A tryptophan, set on a helix near two tyrosines, marks this binding site on the rhodanese domain of mouse thiosulfate sulfurtransferase/rhodanese-like domain-containing protein 3. The binder is a 76-residue minibinder whose strands meet this aromatic patch and pair with the target's backbone in two places.

Target sequence: NSKDIMLIDVRNTLEILEQGKIPGSINIPLDEVGEALQMNPVDFKEKYCQVKPSKSDRLVFSCLAGVRSKKAMDTAISLGFNSAQHYAGGWKEWVTYEISEEK

Starting binder: MIYYFFINLIKEGRNIVIEAKSLEEAVEKIFSLLKKYGRISVGLMKGNVIRRLPRLRGKSKEEVREIIKKYIEENQ

Predicted starting complex, target first:
């Protein structure tokens, strides 16, 4: 496919269940990010149901409002994932804009 | 100058990046995606930071252009 990216939501799992998620995101809670990105590919796929990204892949981190996702992005960069970015407004901004203007 | 946009294809659950060399190219590409997929979210990418644009579904091409222009100018 074209320039597909992995969108990683670093909120805890309960937040995802209660609040919802950006479609297509995968959940890797913040405190798991470092281990997840160092995990061998077989274990990663078993745990997260996705192919482990390579260090050249573009990773976009999101959370509720941008604080945790910046920390996750910095962790990823420190592990050699140099194309990492973060969605600064997070789930809060995403859902606000998705439902704004309906009323 | 080259602009990069993070696009979430909401119904498909897919996330892609598109690039555009001008405001006009960005408008054409984004409006085409709106027509093809219906529900998309658009984020402007600058450096390591992505900021979402307001929802574009249901807006005219001229309205979409003005929103994209505003966000490009605010992040210059």
């Amino acid at each position: 496919n074209s320039k597909d990216i992995m969108l990683i939501d670093v909120r805890n799992t309960l937040e995802i269940l209660e609040q919802g998620k950006i479609p297509g995101s995968i959940n890797i809670p913040l405190d798991e990010v470092g281990e997840a990105l160092q995990m061998n590919p077989v274990d990663f796929k078993e745990k997260y149901c996705q192919v482990k990204p390579s260090k050249s892949d573009r990773l976009v981190f999101s959370c509720l409002a941008g604080v945790r996702s910046k920390k996750a992005m910095d962790t990823a960069i420190s592990l050699g994932f140099n194309s990492a970015q973060h969605y600064a407004g997070g789930w809060k901004e995403w859902v606000t804009y998705e439902i704004s203007e309906e009323k | 100058m080259i602009y990069y946009f993070f696009i979430n294809l909401i119904k498909e659950g897919r996330n892609i990046v598109i690039e555009a060399k001008s405001l006009e190219e960005a408008v054409e590409k984004i409006f085409s995606l709106l027509k093809k997929y219906g529900r998309i979210s658009v984020g402007l990418m600058k450096g390591n930071v992505i900021r979402r644009l307001p929802r574009l579904r249901g807006k005219s091409k001229e309205e979409v252009r003005e929103i994209i222009k505003k966000y490009i100018e605010e992040n210059q």

All structures here are computed, and the effect of each change is judged from the modelled interface rather than measured.

At the start, binder strand 2 pairs with target K3 and I5, while strand 4 pairs with target H86 and A88 and reaches the aromatic patch of target Y87, W94 and Y97. Each candidate is made from the incumbent, the best design so far, and compared with it. Residues belong to the binder unless marked as the target's.

## Candidate 1

What does I10P+R14K+S41T+Y71L do to the starting design?

Prediction: The combination is deleterious and is dropped. Loop residue 10 shifts its packing from target W94 to target P23, K14 lacks the arginine's salt bridge to target D4, and positions 41 and 71 give up hydrogen bonds to target W94 and Y97. With so much lost together, no single change can be blamed.

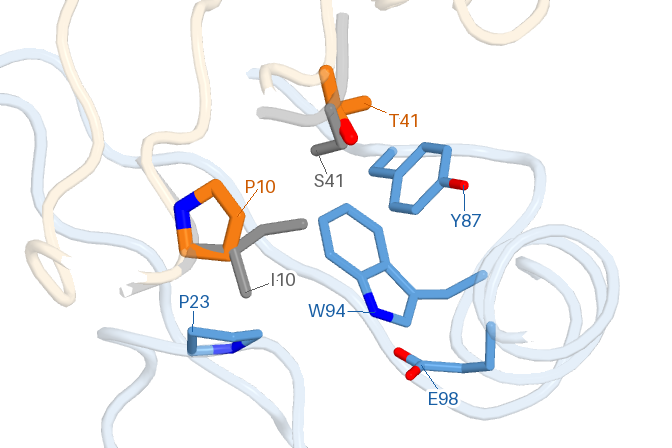
I10P and S41T near target P23, Y87, W94 and E98, with old side chains gray, new ones orange and target residues blue. These views use one predicted model apiece and draw its polar contacts as dashes; the text goes by what most predictions agree on, which may be fewer bonds.

## Candidate 2

How does R51K+L53I+K59A, in strand 4 and the following loop, fare?

Prediction: It is expected to be neutral, so the starting design stays. R51 lies against target A88 and forms a salt bridge with target E93, which lysine only grazes. Neither I53 nor A59 holds a contact. New bonds from R55 and R57 to target E101 and E98 may offset the loss.

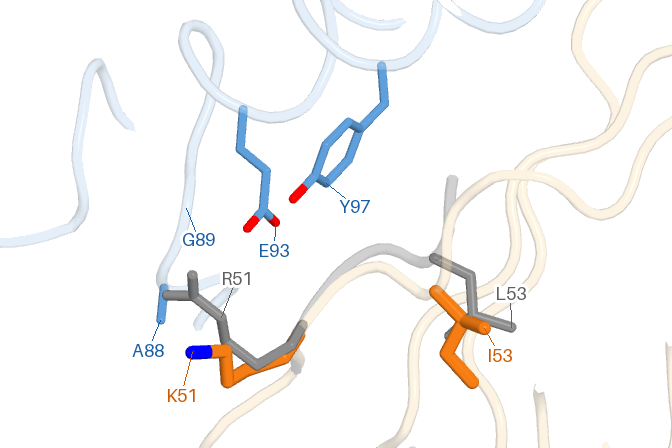
R51K and L53I with target A88, G89, E93 and Y97.

## Candidate 3

What follows from R52K alone?

Prediction: This change is predicted to be neutral and is not kept. Lysine loses two hydrogen bonds but still covers the aromatic patch and pairs with target E98. A long aliphatic stem with a positive tip appears to serve here in either form.

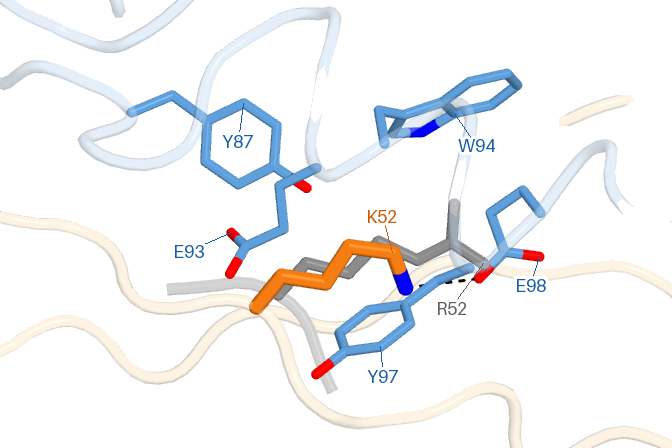
R52K among target Y87, E93, W94, Y97 and E98.

## Candidate 4

What happens when R39E reverses a loop charge?

Prediction: The reversal is predicted to be beneficial, giving a new incumbent. R39 forms a salt bridge with target E98, whereas glutamate has no lasting partner, so the local contacts do not explain the gain. It may come from adjustments elsewhere: R51 adds a backbone hydrogen bond with target G89 and M45 meets target Q85, although S41 and R52 lose contacts.

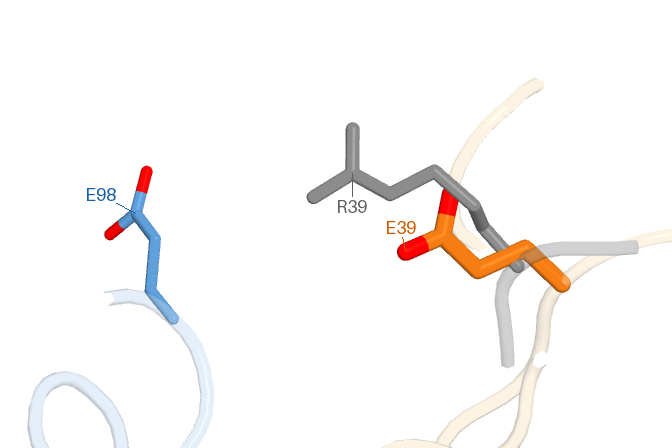
R39E and target E98.

## Candidate 5

How does the interface respond to V17A+S41A+R55P?

Prediction: The set is beneficial and is carried forward. On strand 2, A17 keeps the backbone bond to target K3 and the packing against target I5 and R58. On strand 3, A41 rests on target W94, which serine only brushes in the incumbent. In the loop, P55 settles against target Y97 and E101, where arginine makes only glancing contact. Compact nonpolar groups plausibly suit these aromatic rings, but the three contributions cannot be separated.

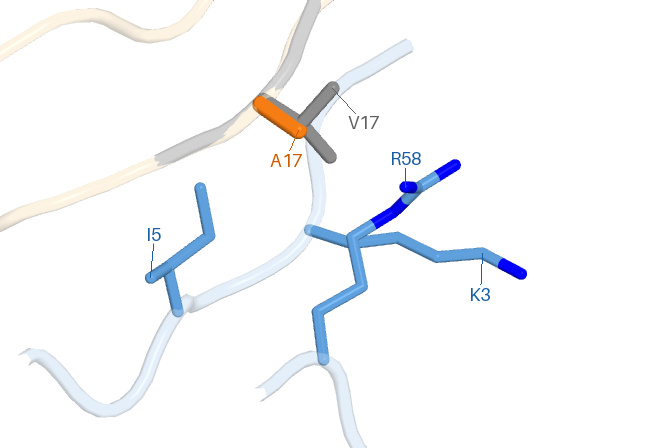
V17A beside target K3, I5 and R58.

## Candidate 6

What is the effect of R14G+A17I+G47I?

Prediction: These changes are predicted to be strongly deleterious. Strand 2 loses both backbone bonds, from position 17 to target K3 and from N15 to target I5, along with the salt bridge to target D4. Loop residue 47 keeps its backbone bond to target Q85. A flexible glycine and a bulkier residue 17 may together unsettle the strand pairing.

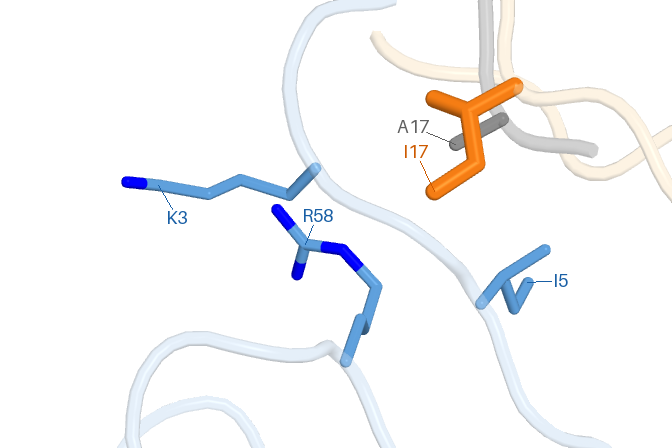
A17I with target K3, I5 and R58.

## Candidate 7

Where does R14K+F31L+L33M leave the design?

Prediction: The result is neutral, and the incumbent stands. Positions 31 and 33, in helix 1, have no stable contact with the target before or after. K14 again forgoes the salt bridge to target D4, which suggests that this charge pair is dispensable.

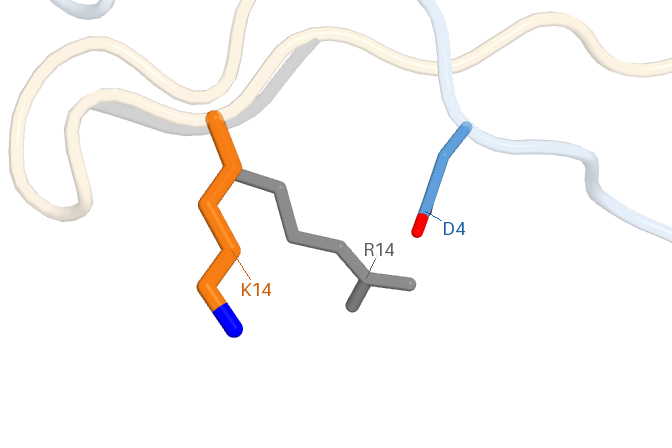
R14K and target D4.

## Candidate 8

What comes of R14K+I16Y+K21S+Y71M?

Prediction: Together they are predicted to be beneficial, and all four enter the incumbent. On strand 2, I16 touches target S2 and K3, while tyrosine retains only the former. K14, S21 and M71 make no persistent contact, and M45 moves from target R58 to target I5. That nonpolar partner may suit methionine better, but the contacts offer no clear explanation.

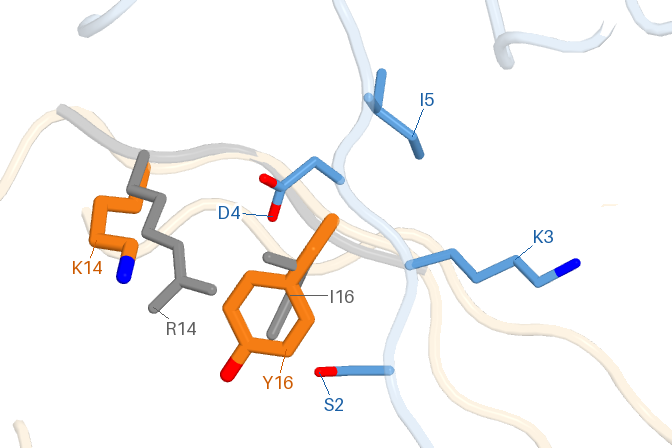
I16Y and R14K along target S2, K3, D4 and I5.

## Candidate 9

How does A17L+E19K+M45Y, on strands 2 and 3, compare?

Prediction: It is expected to be deleterious. L17 keeps its backbone bond and Y45 forms a hydrogen bond with target Q85, but both positions lose their packing on target I5. Residue 19 loses a faint contact with target N1. The larger side chains at 17 and 45 may fit poorly around the target's isoleucine.

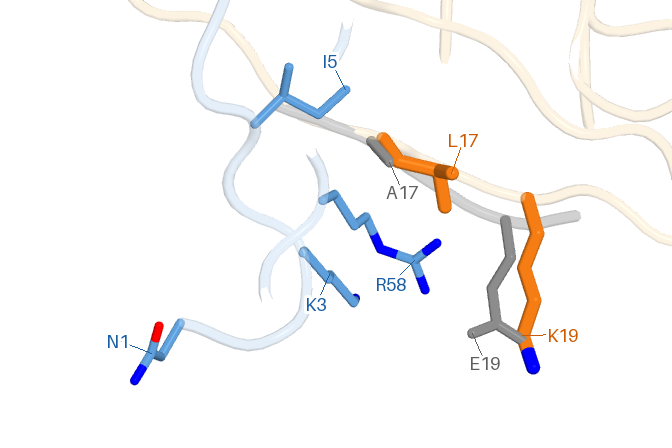
A17L and E19K near target N1, K3, I5 and R58.

## Candidate 10

What does P55Y do in the loop after strand 4?

Prediction: On its own, the change is predicted to be deleterious. Proline lies against both Y97 and E101 of the target. Tyrosine keeps only the glutamate, and R57 loses its own contact with that residue. Proline's compact ring probably fits the target's tyrosine better, and may also hold the loop in shape.

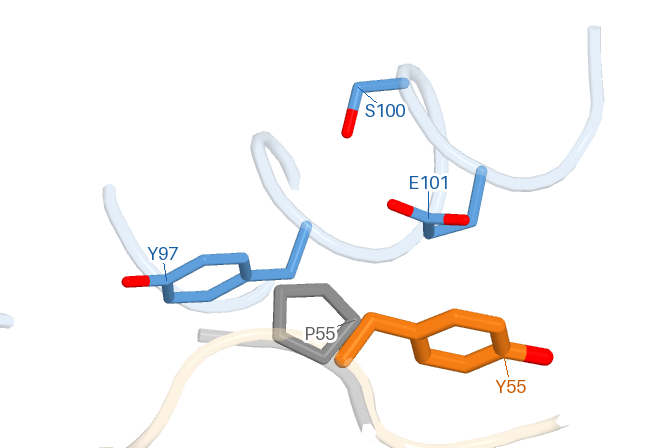
P55Y beside target Y97, S100 and E101.

## Candidate 11

What happens with Y16H+R52M+R57V?

Prediction: The combination is strongly deleterious. R52 spans target Y87, W94 and Y97, but methionine reaches only the first. Positions 57 and 55 both let go of target E101, while H16 still meets target S2. Reduced coverage of the target's helix is a likely cause, though no change is isolated.

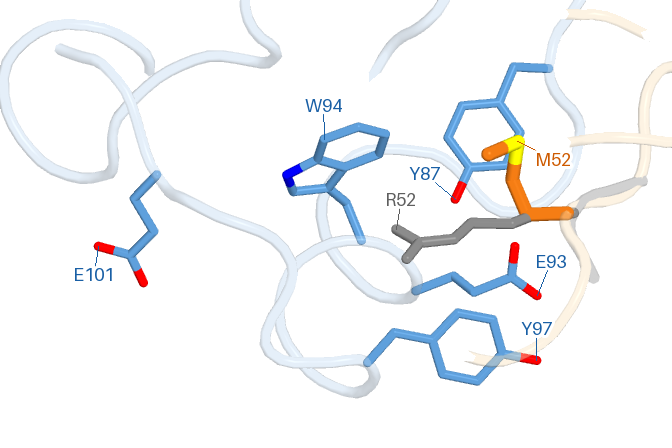
R52M with target Y87, E93, W94, Y97 and E101.

## Candidate 12

How does the binder take N15Y+M45E+N48L+I50S?

Prediction: A strongly deleterious effect is computed. The asparagines at 15 and 48 form hydrogen bonds to the backbone of target P23 and A84, and their replacements do not. S50 preserves strand pairing but loses isoleucine's packing on target V60 and Q85. E45 trades contact with target I5 for a salt bridge to target R58, which apparently cannot make up for the losses.

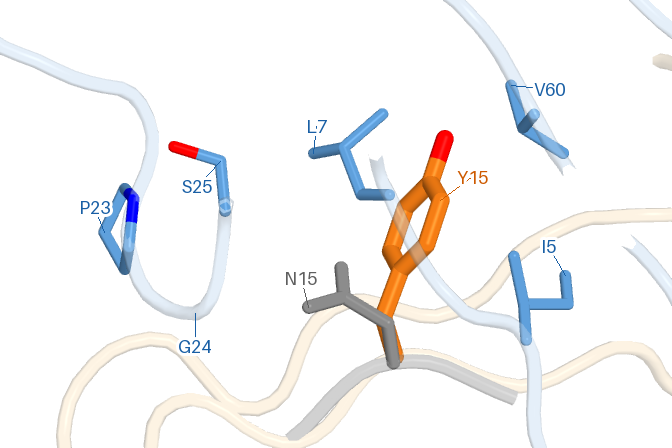
N15Y among target I5, L7, P23, G24, S25 and V60.

## Candidate 13

What results from N15Y+A17S+R52Q?

Prediction: This set is predicted to be strongly deleterious. Y15 finds new hydrogen bonds to the backbone of target L7 and G24, but strand 2 no longer pairs with target K3 and I5, and S17 hardly reaches the target. Q52 bonds to target E93 and E98 while leaving target Y87 and W94. Either disturbed region could account for the decline.

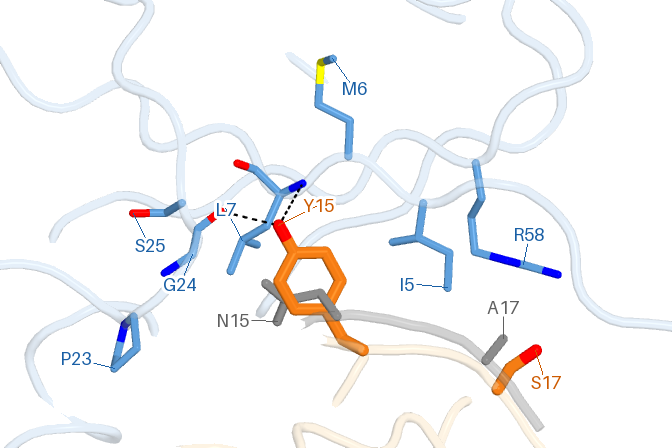
N15Y and A17S near target I5, L7, P23, G24 and R58.

## Candidate 14

What if strand 2 carries G13V+N15Y+A17Y?

Prediction: The trio is strongly deleterious. Backbone pairing survives, and V13 and Y15 add packing on target P23, while Y17 exchanges target R58 for target K3. However, N8 loses its hydrogen bond to target P23, I10 leaves target W94, and E39 comes near the like charge of target E101. The added bulk may be shifting the whole binder.

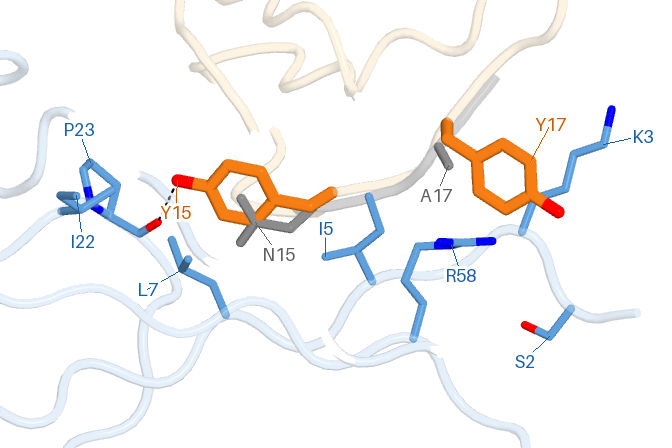
N15Y and A17Y with target K3, I5, L7, P23 and R58.

## Candidate 15

What is the effect of L53K, just past strand 4?

Prediction: This single change is predicted to be strongly deleterious. Leucine and lysine both merely skim target Y97, so direct contacts do not explain it. Nearby, P54 gains contact with target Y97 and P55 loses target E101. One inference is that a hydrophobic residue 53 supports the loop's shape, which fits the neutral result when candidate 2 places isoleucine there.

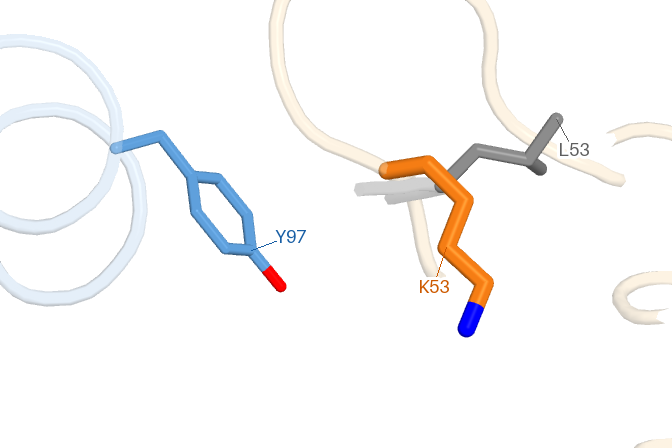
L53K and target Y97.

## Candidate 16

How does I50Q, within strand 4, fare?

Prediction: Glutamine is expected to be deleterious here. The backbone bonds to target H86 and A88 remain, but the side chain leaves target V60 and Q85 for target Y87. Serine loses the same packing in candidate 12, suggesting that the target's valine is better matched by a hydrophobic partner than by a polar one.

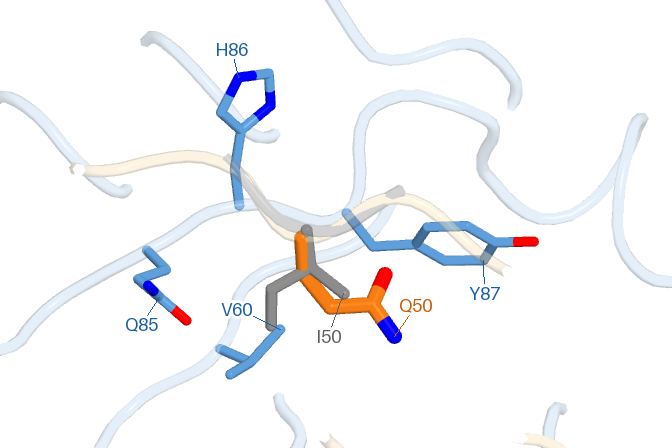
I50Q among target V60, Q85, H86 and Y87.

## Candidate 17

What happens when Y16F removes a hydroxyl group?

Prediction: The change is predicted to be neutral, and tyrosine stays. Either ring rests against target S2, so the hydroxyl seems to contribute little.

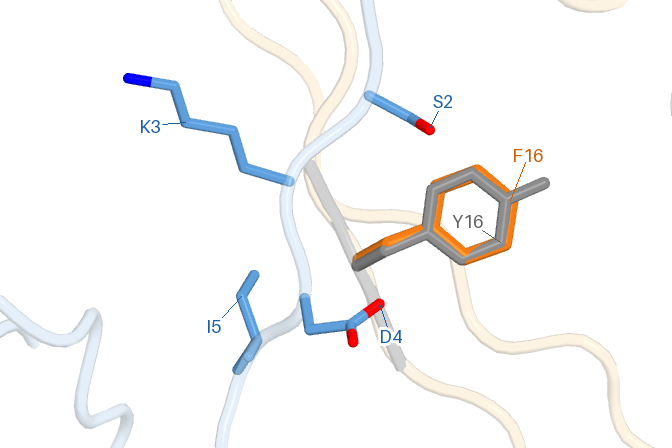
Y16F along target S2, K3, D4 and I5.

## Candidate 18

What does Y16W+V49L+R52L+L53V bring?

Prediction: The four together are deleterious. W16 swaps packing on target S2 for a hydrogen bond to target D4. L49 sits more closely on target H86 and A88, yet I50 loses its backbone bond to the latter. L52 keeps target Y87 and W94 but replaces packing on target Y97 with a backbone bond, and V53 remains peripheral. Weaker strand pairing or thinner aromatic coverage may outweigh the new contacts.

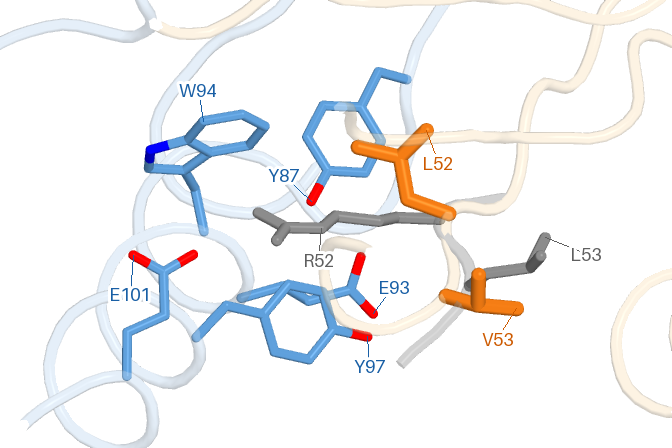
R52L and L53V with target Y87, E93, W94, Y97 and E101.

## Candidate 19

How does G13Y+N15Y+R57K compare with the incumbent?

Prediction: It is predicted to be strongly deleterious. Both tyrosines reach target G24, but position 15 loses its backbone pairing with target I5, and N8 its bond to target P23. K57 barely reaches target E101, while E39 approaches that like charge. As in candidate 14, bulk against the target's loop may displace the binder.

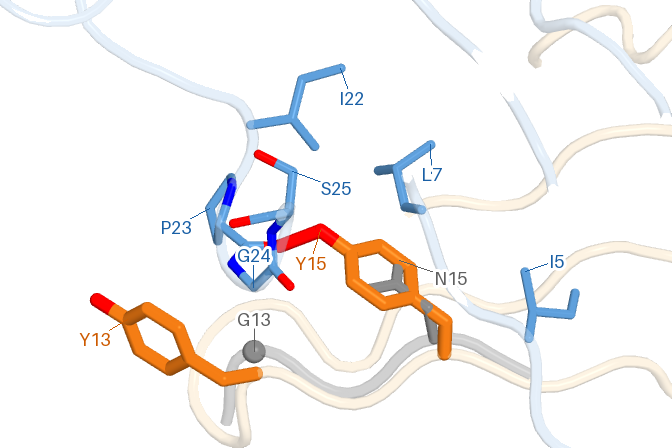
N15Y and G13Y near target I5, L7, I22, P23, G24 and S25.

## The resulting design

The best design overall is candidate 8, predicted to be far better than the start and to have a confidently modelled interface. It carries R14K+I16Y+V17A+K21S+R39E+S41A+R55P+Y71M.

Final sequence: MIYYFFINLIKEGKNYAIEASSLEEAVEKIFSLLKKYGEIAVGLMKGNVIRRLPPLRGKSKEEVREIIKKMIEENQ

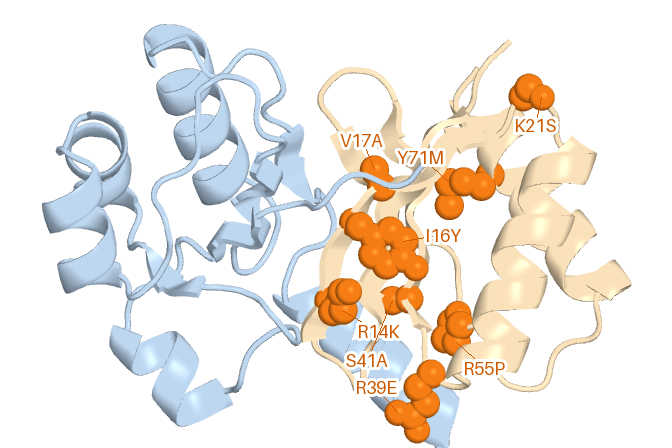
The whole final complex, with the target pale blue, the binder pale orange and side chains that differ from the start as orange spheres.

## What does this target want from a binder?

The predictions favor two intact stretches of backbone pairing: N15 and A17 with target I5 and K3, and N48 and I50 with target H86 and A88. The preferred design has a small residue at 17 and asparagines at 15 and 48 that bond to the target's backbone, although this evidence comes from combined changes. A single change supports hydrophobic isoleucine at 50, against target V60.

Over the aromatic patch, they favor a long, positive side chain at 52, proline at 55 against target Y97, and a hydrophobic residue at 53 despite its slight contact. N8, I10 and A41 complete the packing on target W94, and M45 covers target I5 and Q85. The salt bridges from positions 14 and 39 appear unnecessary.

The predictions argue against polar residues at 50, lysine at 53 and tyrosine at 55. Every candidate with tyrosine at 15, a residue larger than valine at 17 or an uncharged residue at 52 also fares worse, though always alongside other changes. In these models, extra contacts do not make up for disturbed strand pairing.